Engineer: The target is flagellar protein FlbT, with this sequence: MSRSINLSLRGQERIFINGAVLRVDRKVTIELLNDATFLLEAHVLQVEQAKTPLRQLYFIAQAMLIDPSNAGQVRQAYDKVEQAILDQTPDRPVVAALAAARDLLNRGRPFEVLRMLRGVFEPEDAPSRPNSNSLTHQVA

The starting minibinder is: MSKEQEKALEEAKKKSFEEILEIAKEAFPDVDPKIIEYAVAEFMTIALGIPQPPPPLSPASRLLGKVWASVLVWEMMARLRRQ

Predicted starting complex, target first:
Amino acid sequence: MSRSINLSLRGQERIFINGAVLRVDRKVTIELLNDATFLLEAHVLQVEQAKTPLRQLYFIAQAMLIDPSNAGQVRQAYDKVEQAILDQTPDRPVVAALAAARDLLNRGRPFEVLRMLRGVFEPEDAPSRPNSNSLTHQVA
Amino acid sequence: MSKEQEKALEEAKKKSFEEILEIAKEAFPDVDPKIIEYAVAEFMTIALGIPQPPPPLSPASRLLGKVWASVLVWEMMARLRRQ
Repeated sequence: MSRSINLSLRGQERIFINGAVLRVDRKVTIELLNDATFLLEAHVLQVEQAKTPLRQLYFIAQAMLIDPSNAGQVRQAYDKVEQAILDQTPDRPVVAALAAARDLLNRGRPFEVLRMLRGVFEPEDAPSRPNSNSLTHQVA
Repeated sequence: MSKEQEKALEEAKKKSFEEILEIAKEAFPDVDPKIIEYAVAEFMTIALGIPQPPPPLSPASRLLGKVWASVLVWEMMARLRRQ
């Protein structure tokens, strides 16, 4: 069952939608009346913010959406990191989310992978340490 | 995040750019060498905290390079386990 979605954007905020990049000149609310692939710029994870294994995998998945022409190569990278995470015997909810995300990728639904991965992120910490924004952020 | 990751990054800090580049080319032989060079520079800068100027690439290629920089972290862990 398809539902409309309301997206709120601040002035100068950008959105990636179906391969287009839009910027609004003022605060707006957009109602999506049918399904569309979108990613709000405020929700884009930067590589410096990919501090945990699951956030690293999220970064890779979002690259499939931002640059679909390279999705095949990006999928290879995704598979490598997914296997490396599974080799560390993560908790059962994480294993289940990764399996669900893999099914979504196999069905050609990469946009939904981002939501699946967010559902198993560790709780958000206080602002990151000022001088250490790396691919391998230390989790306290 | 893990002590294994921390150890792998500390060991990687002992390596030169050229040594890490050779590791990455060996691990990812199907990836364009220019992308790998960018990925290694990005890995050194962000993961190791060692500034390394990356080669010039298009915006799409830079994104792909950042993806492989993330994968390289895991490759360094795997290599440490084999020691």

Analyst: Every structure and outcome here is a computed prediction, and nothing has been measured.

Engineer: What happens on mutating the binder's leucine 64 to arginine, in helix 4?

Analyst: The variant comes out behind the start in the prediction. Leu64 rests against the target's Gln73, while the arginine variant has no reliable placement on the target. A long, charged side chain may suit this spot poorly.

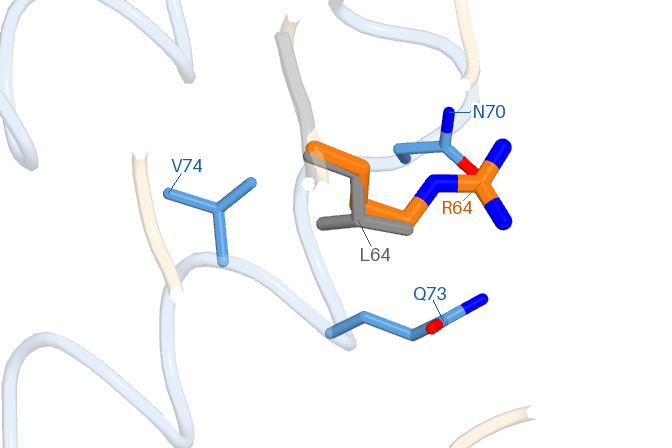
Leucine 64 to arginine, overlaid on the earlier design's pose, with the old side chain gray, the new one orange, and target Asn70, Gln73 and Val74 blue. These views use one predicted model apiece and draw its polar contacts as dashes; a bond that most other predictions lack is treated as absent in the text.

Engineer: What about phenylalanine 28 to methionine, in a binder loop?

Analyst: That comes out ahead in the prediction, so Met28 is carried forward. Phe28 lies against the target's Lys80, whereas methionine makes no lasting contact with the target. The contacts don't explain the gain.

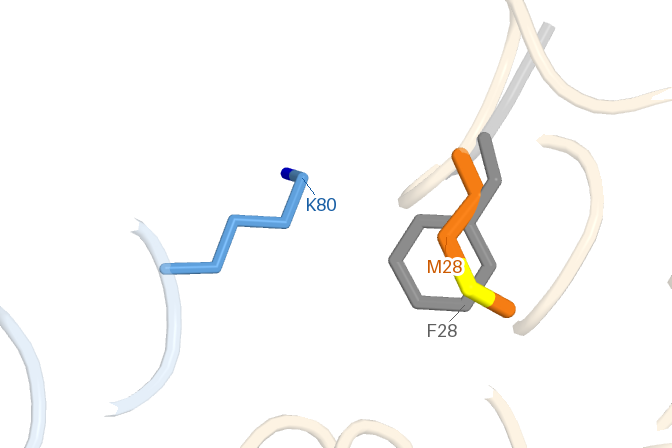
Phenylalanine 28 to methionine, shown with target Lys80.

Engineer: And isoleucine 46 to threonine in binder helix 3, with leucine 63 to tyrosine in helix 4?

Analyst: The prediction puts this pair behind the best design so far. Thr46 loses isoleucine's contact with target Glu48. Tyr63 keeps leucine's contacts with target Ala63 and Ile66, adding Phe59 and a hydrogen bond to Gln62. The loss might outweigh those additions, but neither mutation is isolated.

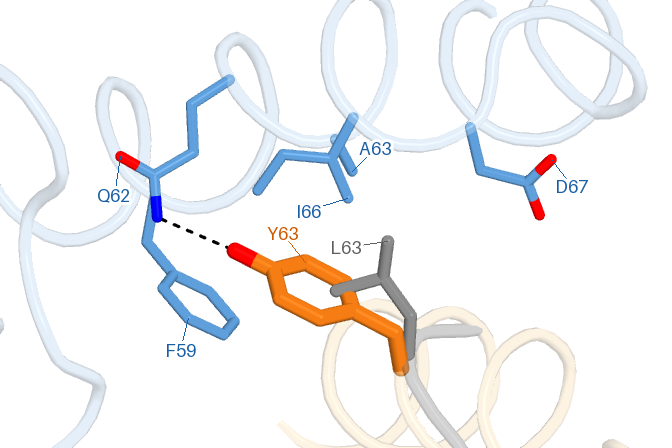
Leucine 63 to tyrosine, with target Phe59, Gln62, Ala63 and Ile66.

Engineer: How does valine 67 to alanine fare, in binder helix 4?

Analyst: It comes out far behind in the prediction. Val67 meets the target's Ile60, and with alanine the binder's position becomes uncertain. Trimming the side chain probably leaves a gap against a hydrophobic surface.

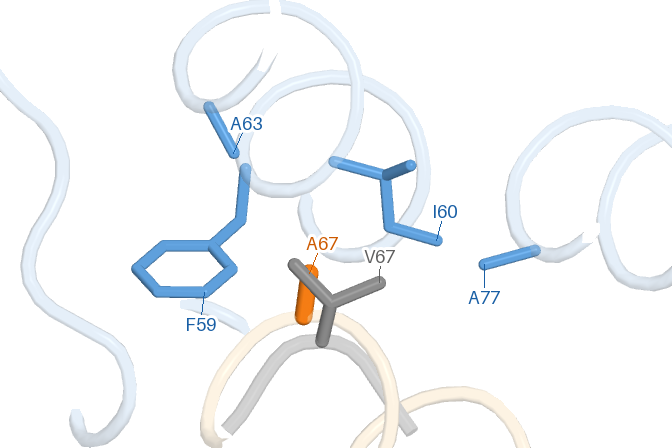
Valine 67 to alanine, with target Phe59, Ile60, Ala63 and Ala77.

Engineer: Take glutamine 5 to histidine in binder helix 1, plus serine 70 to aspartate in helix 4.

Analyst: Together they fall far behind. Gln5's hydrogen bond to target Gln56 gives way to histidine's faint contact with Pro53 and Gln56. Ser70 only grazes target Val47, Phe59 and Ile60, while Asp70 sits against Gln56. A carboxylate near that hydrophobic patch could be costly, as could the lost hydrogen bond.

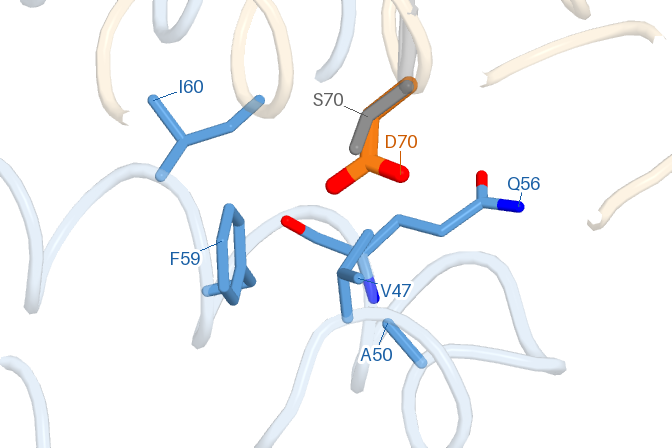
Serine 70 to aspartate, with target Val47, Gln56, Phe59 and Ile60.

Engineer: What if the binder changes glutamine 5 to isoleucine and, in helix 4, tryptophan 74 to valine?

Analyst: That variant comes out behind. Ile5 trades the hydrogen bond to target Gln56 for packing against Thr52 and Pro53. Val74 still touches target Pro53, Val81 and Ala84, but lacks tryptophan's reach to Ile85 and Gln88 and its hydrogen bond to Gln56. New packing elsewhere along the binder's helix 4 apparently doesn't compensate.

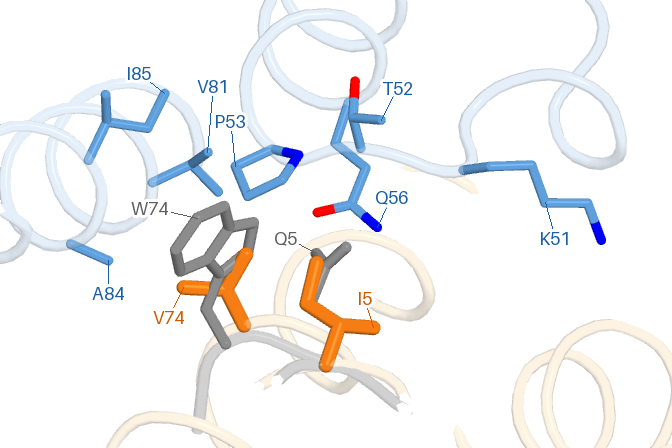
Tryptophan 74 to valine and glutamine 5 to isoleucine, with target Thr52, Pro53, Gln56, Val81 and Ala84.

Engineer: How about leucine 64 to threonine with tryptophan 74 to leucine, both in binder helix 4?

Analyst: In the prediction, they land far behind. Leu64 contacts target Gln73, and Trp74 spans the patch around target Pro53 and Val81. The variant has no dependable docking arrangement. Both side chains shrink, which plausibly removes too much packing, though their effects can't be separated.

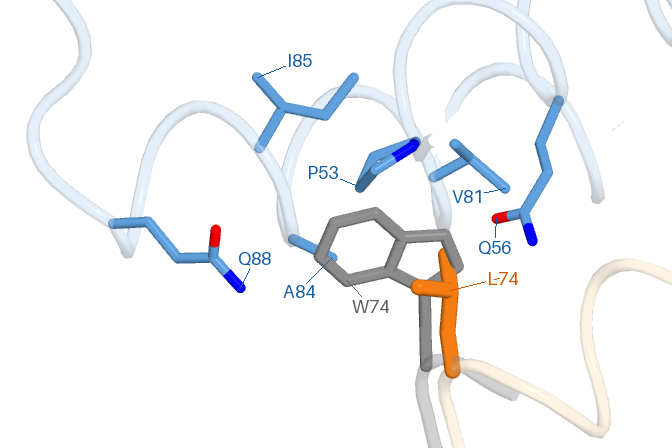
Tryptophan 74 to leucine, with target Pro53, Gln56, Val81, Ala84, Ile85 and Gln88.

Engineer: And alanine 27 to aspartate in binder helix 2, alongside leucine 63 to methionine?

Analyst: This comes out far behind. Ala27's backbone hydrogen-bonds to target Lys80, and Leu63 nestles against target Ala63 and Ile66. The mutated complex is too uncertain to read contacts from. Aspartate may unsettle its helix, or flexible methionine may fit less snugly than leucine.

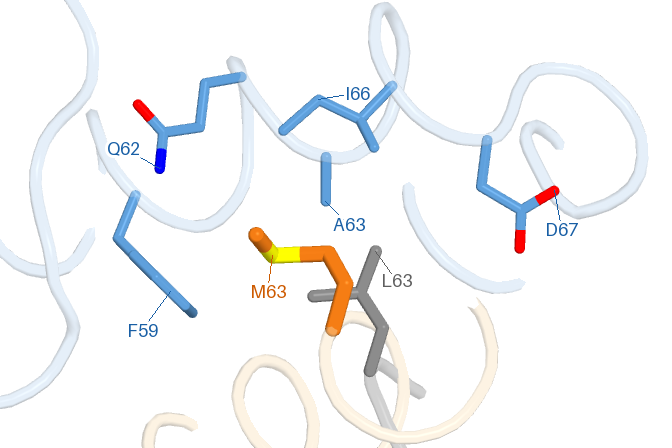
Leucine 63 to methionine, with target Phe59, Ala63 and Ile66.

Engineer: What comes of the binder's alanine 27 to valine, with glutamate 75 to arginine in helix 4?

Analyst: The prediction leaves it far behind the best design so far. Ala27 has that backbone bond to target Lys80, Glu75 has no persistent target partner, and the variant can't be placed with confidence. Valine's lower helix preference or the charge reversal might matter, but the contacts don't settle it.

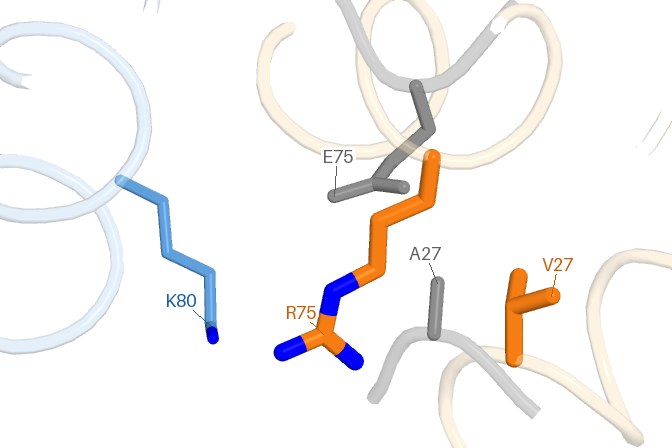
Glutamate 75 to arginine and alanine 27 to valine, with target Lys80.

Engineer: What does the binder's isoleucine 46 to arginine do alone?

Analyst: It comes out behind. The side chain shifts from target Glu48 to Val47, with no salt bridge to the glutamate appearing. Elsewhere, binder Glu4 loses its hydrogen bond to target Gln88, and binder Glu42 no longer sits near the like-charged Glu48. Putting an opposite charge nearby doesn't guarantee a pairing.

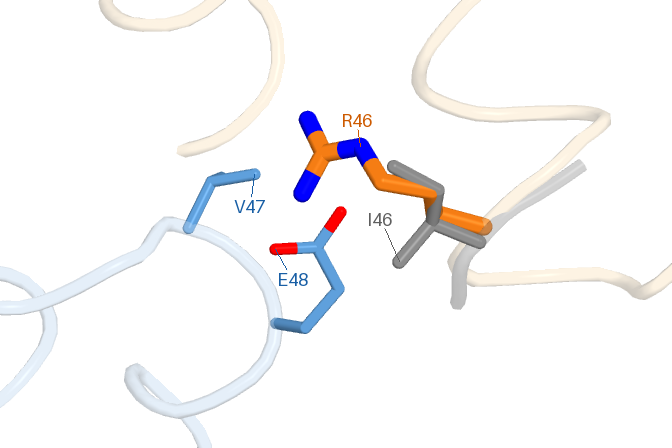
Isoleucine 46 to arginine, with target Val47 and Glu48.

Engineer: And tryptophan 68 to valine, in binder helix 4?

Analyst: That mutation ends up far behind in the prediction. Trp68 covers target Gln76, Ala77 and Lys80, while valine holds no steady contact, presumably being too short. Binder Met28 and Asp30 pick up those target residues, but binder Glu4 and Ile46 lose their contacts with target Gln88 and Glu48.

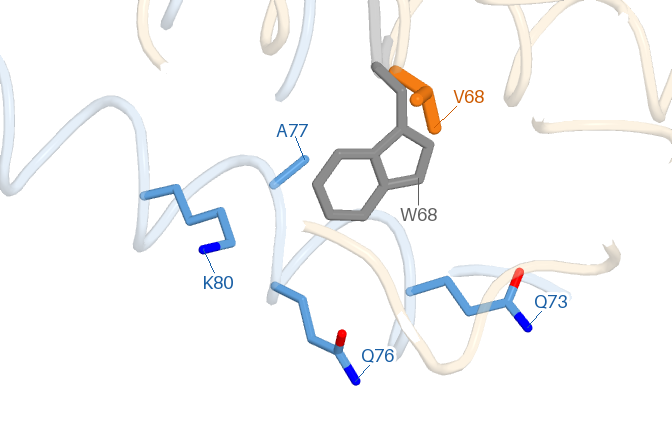
Tryptophan 68 to valine, with target Gln73, Gln76, Ala77 and Lys80.

Engineer: What about tryptophan 68 to phenylalanine with arginine 81 to serine, in that same helix?

Analyst: The pair comes out far behind. Phe68 keeps target Ala77 and gains Gln73, but gives up Gln76 and Lys80. Ser81 loses arginine's light touch on target Gln88, and binder Glu4's hydrogen bond there goes too. The smaller ring may not replace tryptophan, although serine could share the blame.

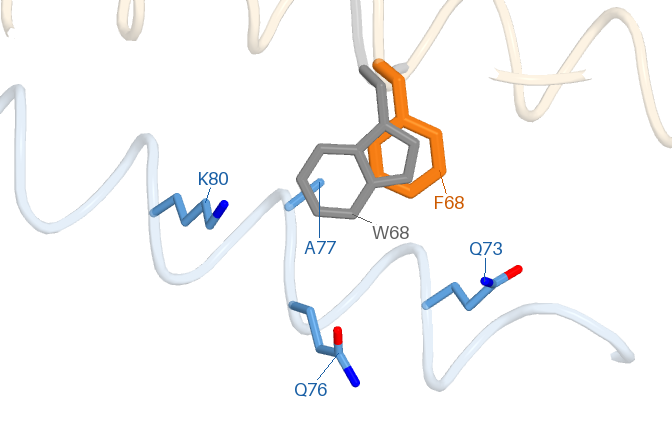
Tryptophan 68 to phenylalanine, with target Gln73, Gln76, Ala77 and Lys80.

Engineer: How does the binder's valine 67 to asparagine compare?

Analyst: It trails far behind in the prediction. Where valine packs against target Ile60, asparagine leaves no trustworthy model of the complex. Taken with the alanine variant, this suggests the position needs both enough bulk and a nonpolar surface.

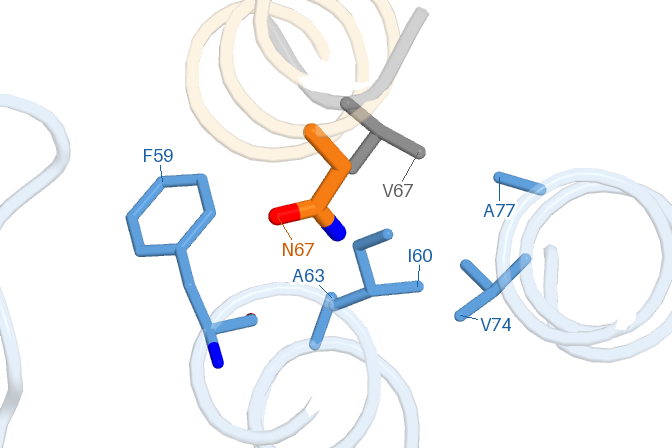
Valine 67 to asparagine, with target Phe59, Ile60, Ala63 and Val74.

Engineer: Consider valine 71 to tyrosine, in binder helix 4.

Analyst: This one comes out far behind. Val71 sits against target Ala77 and Lys80, whereas tyrosine contacts Lys80 and Val81. The large ring probably doesn't fit where the two helices approach closely, at the target's small Ala77.

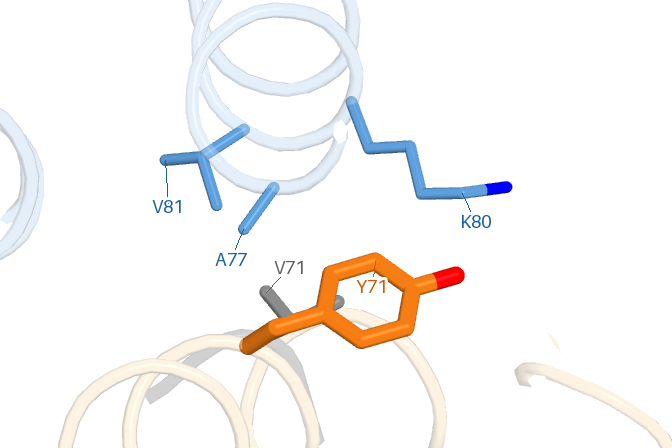
Valine 71 to tyrosine, with target Ala77, Lys80 and Val81.

Engineer: And glutamate 4 to arginine, in binder helix 1?

Analyst: The prediction places it far behind. Glu4 hydrogen-bonds to target Gln88, which arginine merely brushes. Glutamate can accept a hydrogen bond from glutamine's amide, and arginine's side chain can't. That may contribute, as may the reversed charge near the start of a helix.

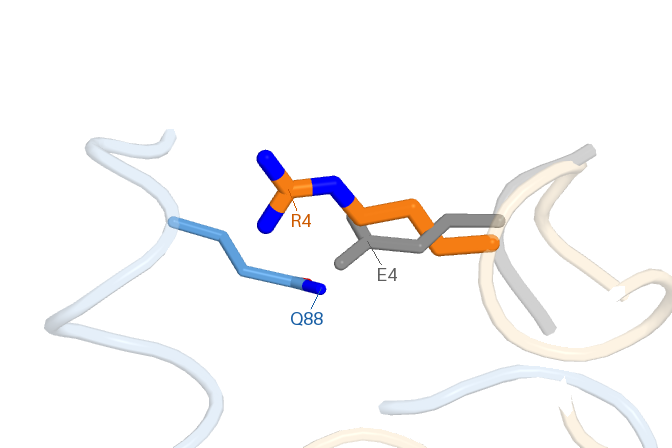
Glutamate 4 to arginine, with target Gln88.

Engineer: What about alanine 47 to tyrosine in binder helix 3, with alanine 60 to serine in helix 4?

Analyst: They come out ahead in the prediction, and both join Met28 in the best design so far. Ala47 has no regular target contact, but tyrosine hydrogen-bonds to the backbone of target Ala50 and leans on Lys51. Ser60, like alanine, only skims target Asp67 and Asn70. Binder Lys66, Val67 and Ser70 also gain packing. Tyrosine's reach is a plausible reason, but no variant separates the two mutations.

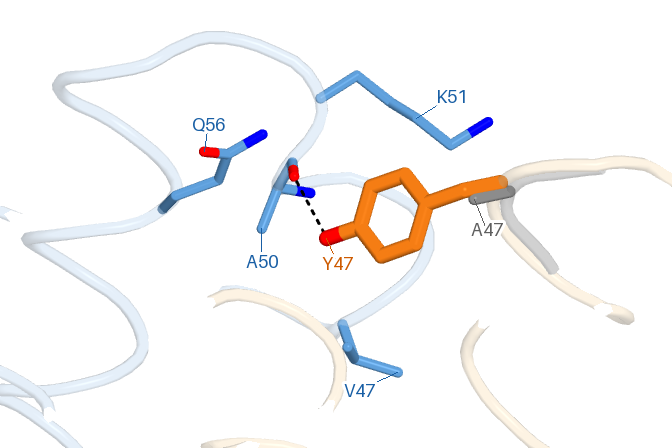
Alanine 47 to tyrosine, with target Val47, Ala50, Lys51 and Gln56.

Engineer: From there, how does valine 73 to isoleucine fare, in binder helix 4?

Analyst: It comes out about level, so Val73 stays. Either side chain only grazes target Gln56. Other contacts shift, with binder Gln5 gaining a hydrogen bond to Gln56 and binder Ser70 losing its packing there. The extra carbon seems to have little to engage.

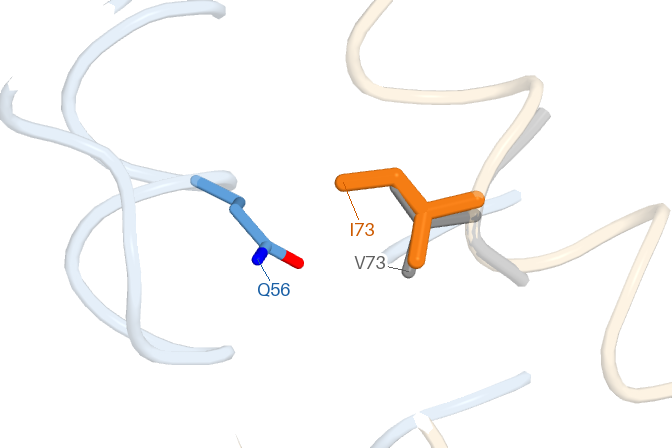
Valine 73 to isoleucine, with target Gln56.

Engineer: And the binder's serine 70 to isoleucine?

Analyst: That moves ahead in the prediction, and Ile70 is kept. Serine rests against target Gln56, while isoleucine also reaches Phe59 and Ile60, likely filling space along that hydrophobic patch. Binder Met1 gains a backbone-to-backbone hydrogen bond with target Lys51, and binder Gln5 hydrogen-bonds to Gln56.

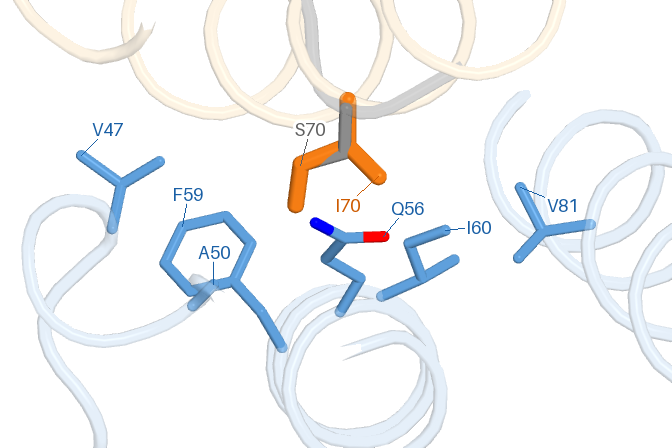
Serine 70 to isoleucine, with target Gln56, Phe59 and Ile60.

Engineer: What about the binder's isoleucine 46 to valine with tryptophan 74 to phenylalanine?

Analyst: The prediction is roughly unchanged, and neither mutation is kept. Val46 retains target Val47 and Glu48 and adds a backbone hydrogen bond to Lys51, though binder Tyr47 loses its packing there. Phe74 preserves most of tryptophan's packing but loses target Gln88 and the hydrogen bond to Gln56. An aromatic ring may do most of the job, or the mutations may offset each other.

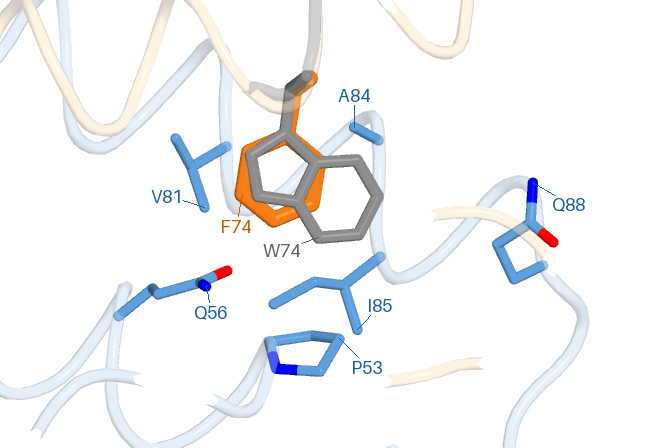
Tryptophan 74 to phenylalanine, with target Pro53, Gln56, Val81, Ala84, Ile85 and Gln88.

Engineer: Which design is best overall?

Analyst: The one combining phenylalanine 28 to methionine, alanine 47 to tyrosine, alanine 60 to serine and serine 70 to isoleucine. It comes out far ahead of the start, with a confidently predicted interface.

Its sequence is: MSKEQEKALEEAKKKSFEEILEIAKEAMPDVDPKIIEYAVAEFMTIYLGIPQPPPPLSPSSRLLGKVWAIVLVWEMMARLRRQ

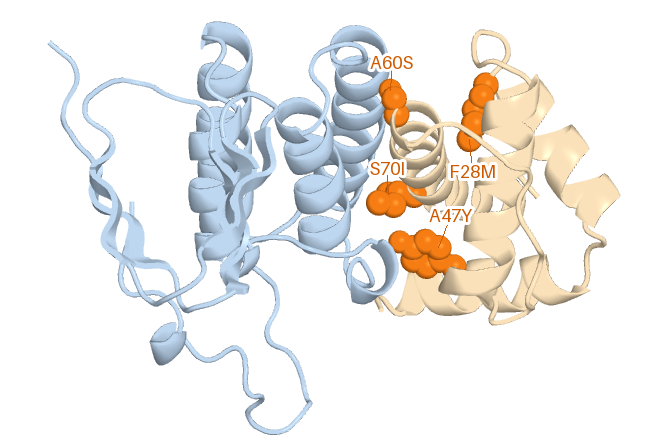
The whole final complex, with the target pale blue, the binder pale orange, and side chains that differ from the start as orange spheres.

Engineer: So what does this target want from a binder?

Analyst: The predictions favor a largely hydrophobic face on binder helix 4, with each side chain sized to its site. Branched, nonpolar Val67 and Ile70 meet target Phe59 and Ile60, and compact Val71 fits against target Ala77. Large aromatics flank them: Trp68 over target Ala77 and Lys80, and Trp74, or perhaps phenylalanine, among target Pro53, Val81, Ala84 and Ile85. Binder Leu63 and Leu64 extend the face toward target Ile66 and Gln73.

Around that core, the favored design makes hydrogen bonds from binder Gln5 to target Gln56, from Tyr47 to the backbone of target Ala50, and, in the final model, from Ser60 to target Asp67 and Asn70. The predictions also favor keeping binder Glu4, Met28 and a branched hydrophobic residue at 46. They disfavor shrinking binder position 67 or 68, making 67 polar, putting a bulky ring at 71, and placing arginine at 4, 46 or 64. Aspartate at 70 and smaller aliphatic residues at 74 also look unfavorable, though that evidence comes only from paired mutations.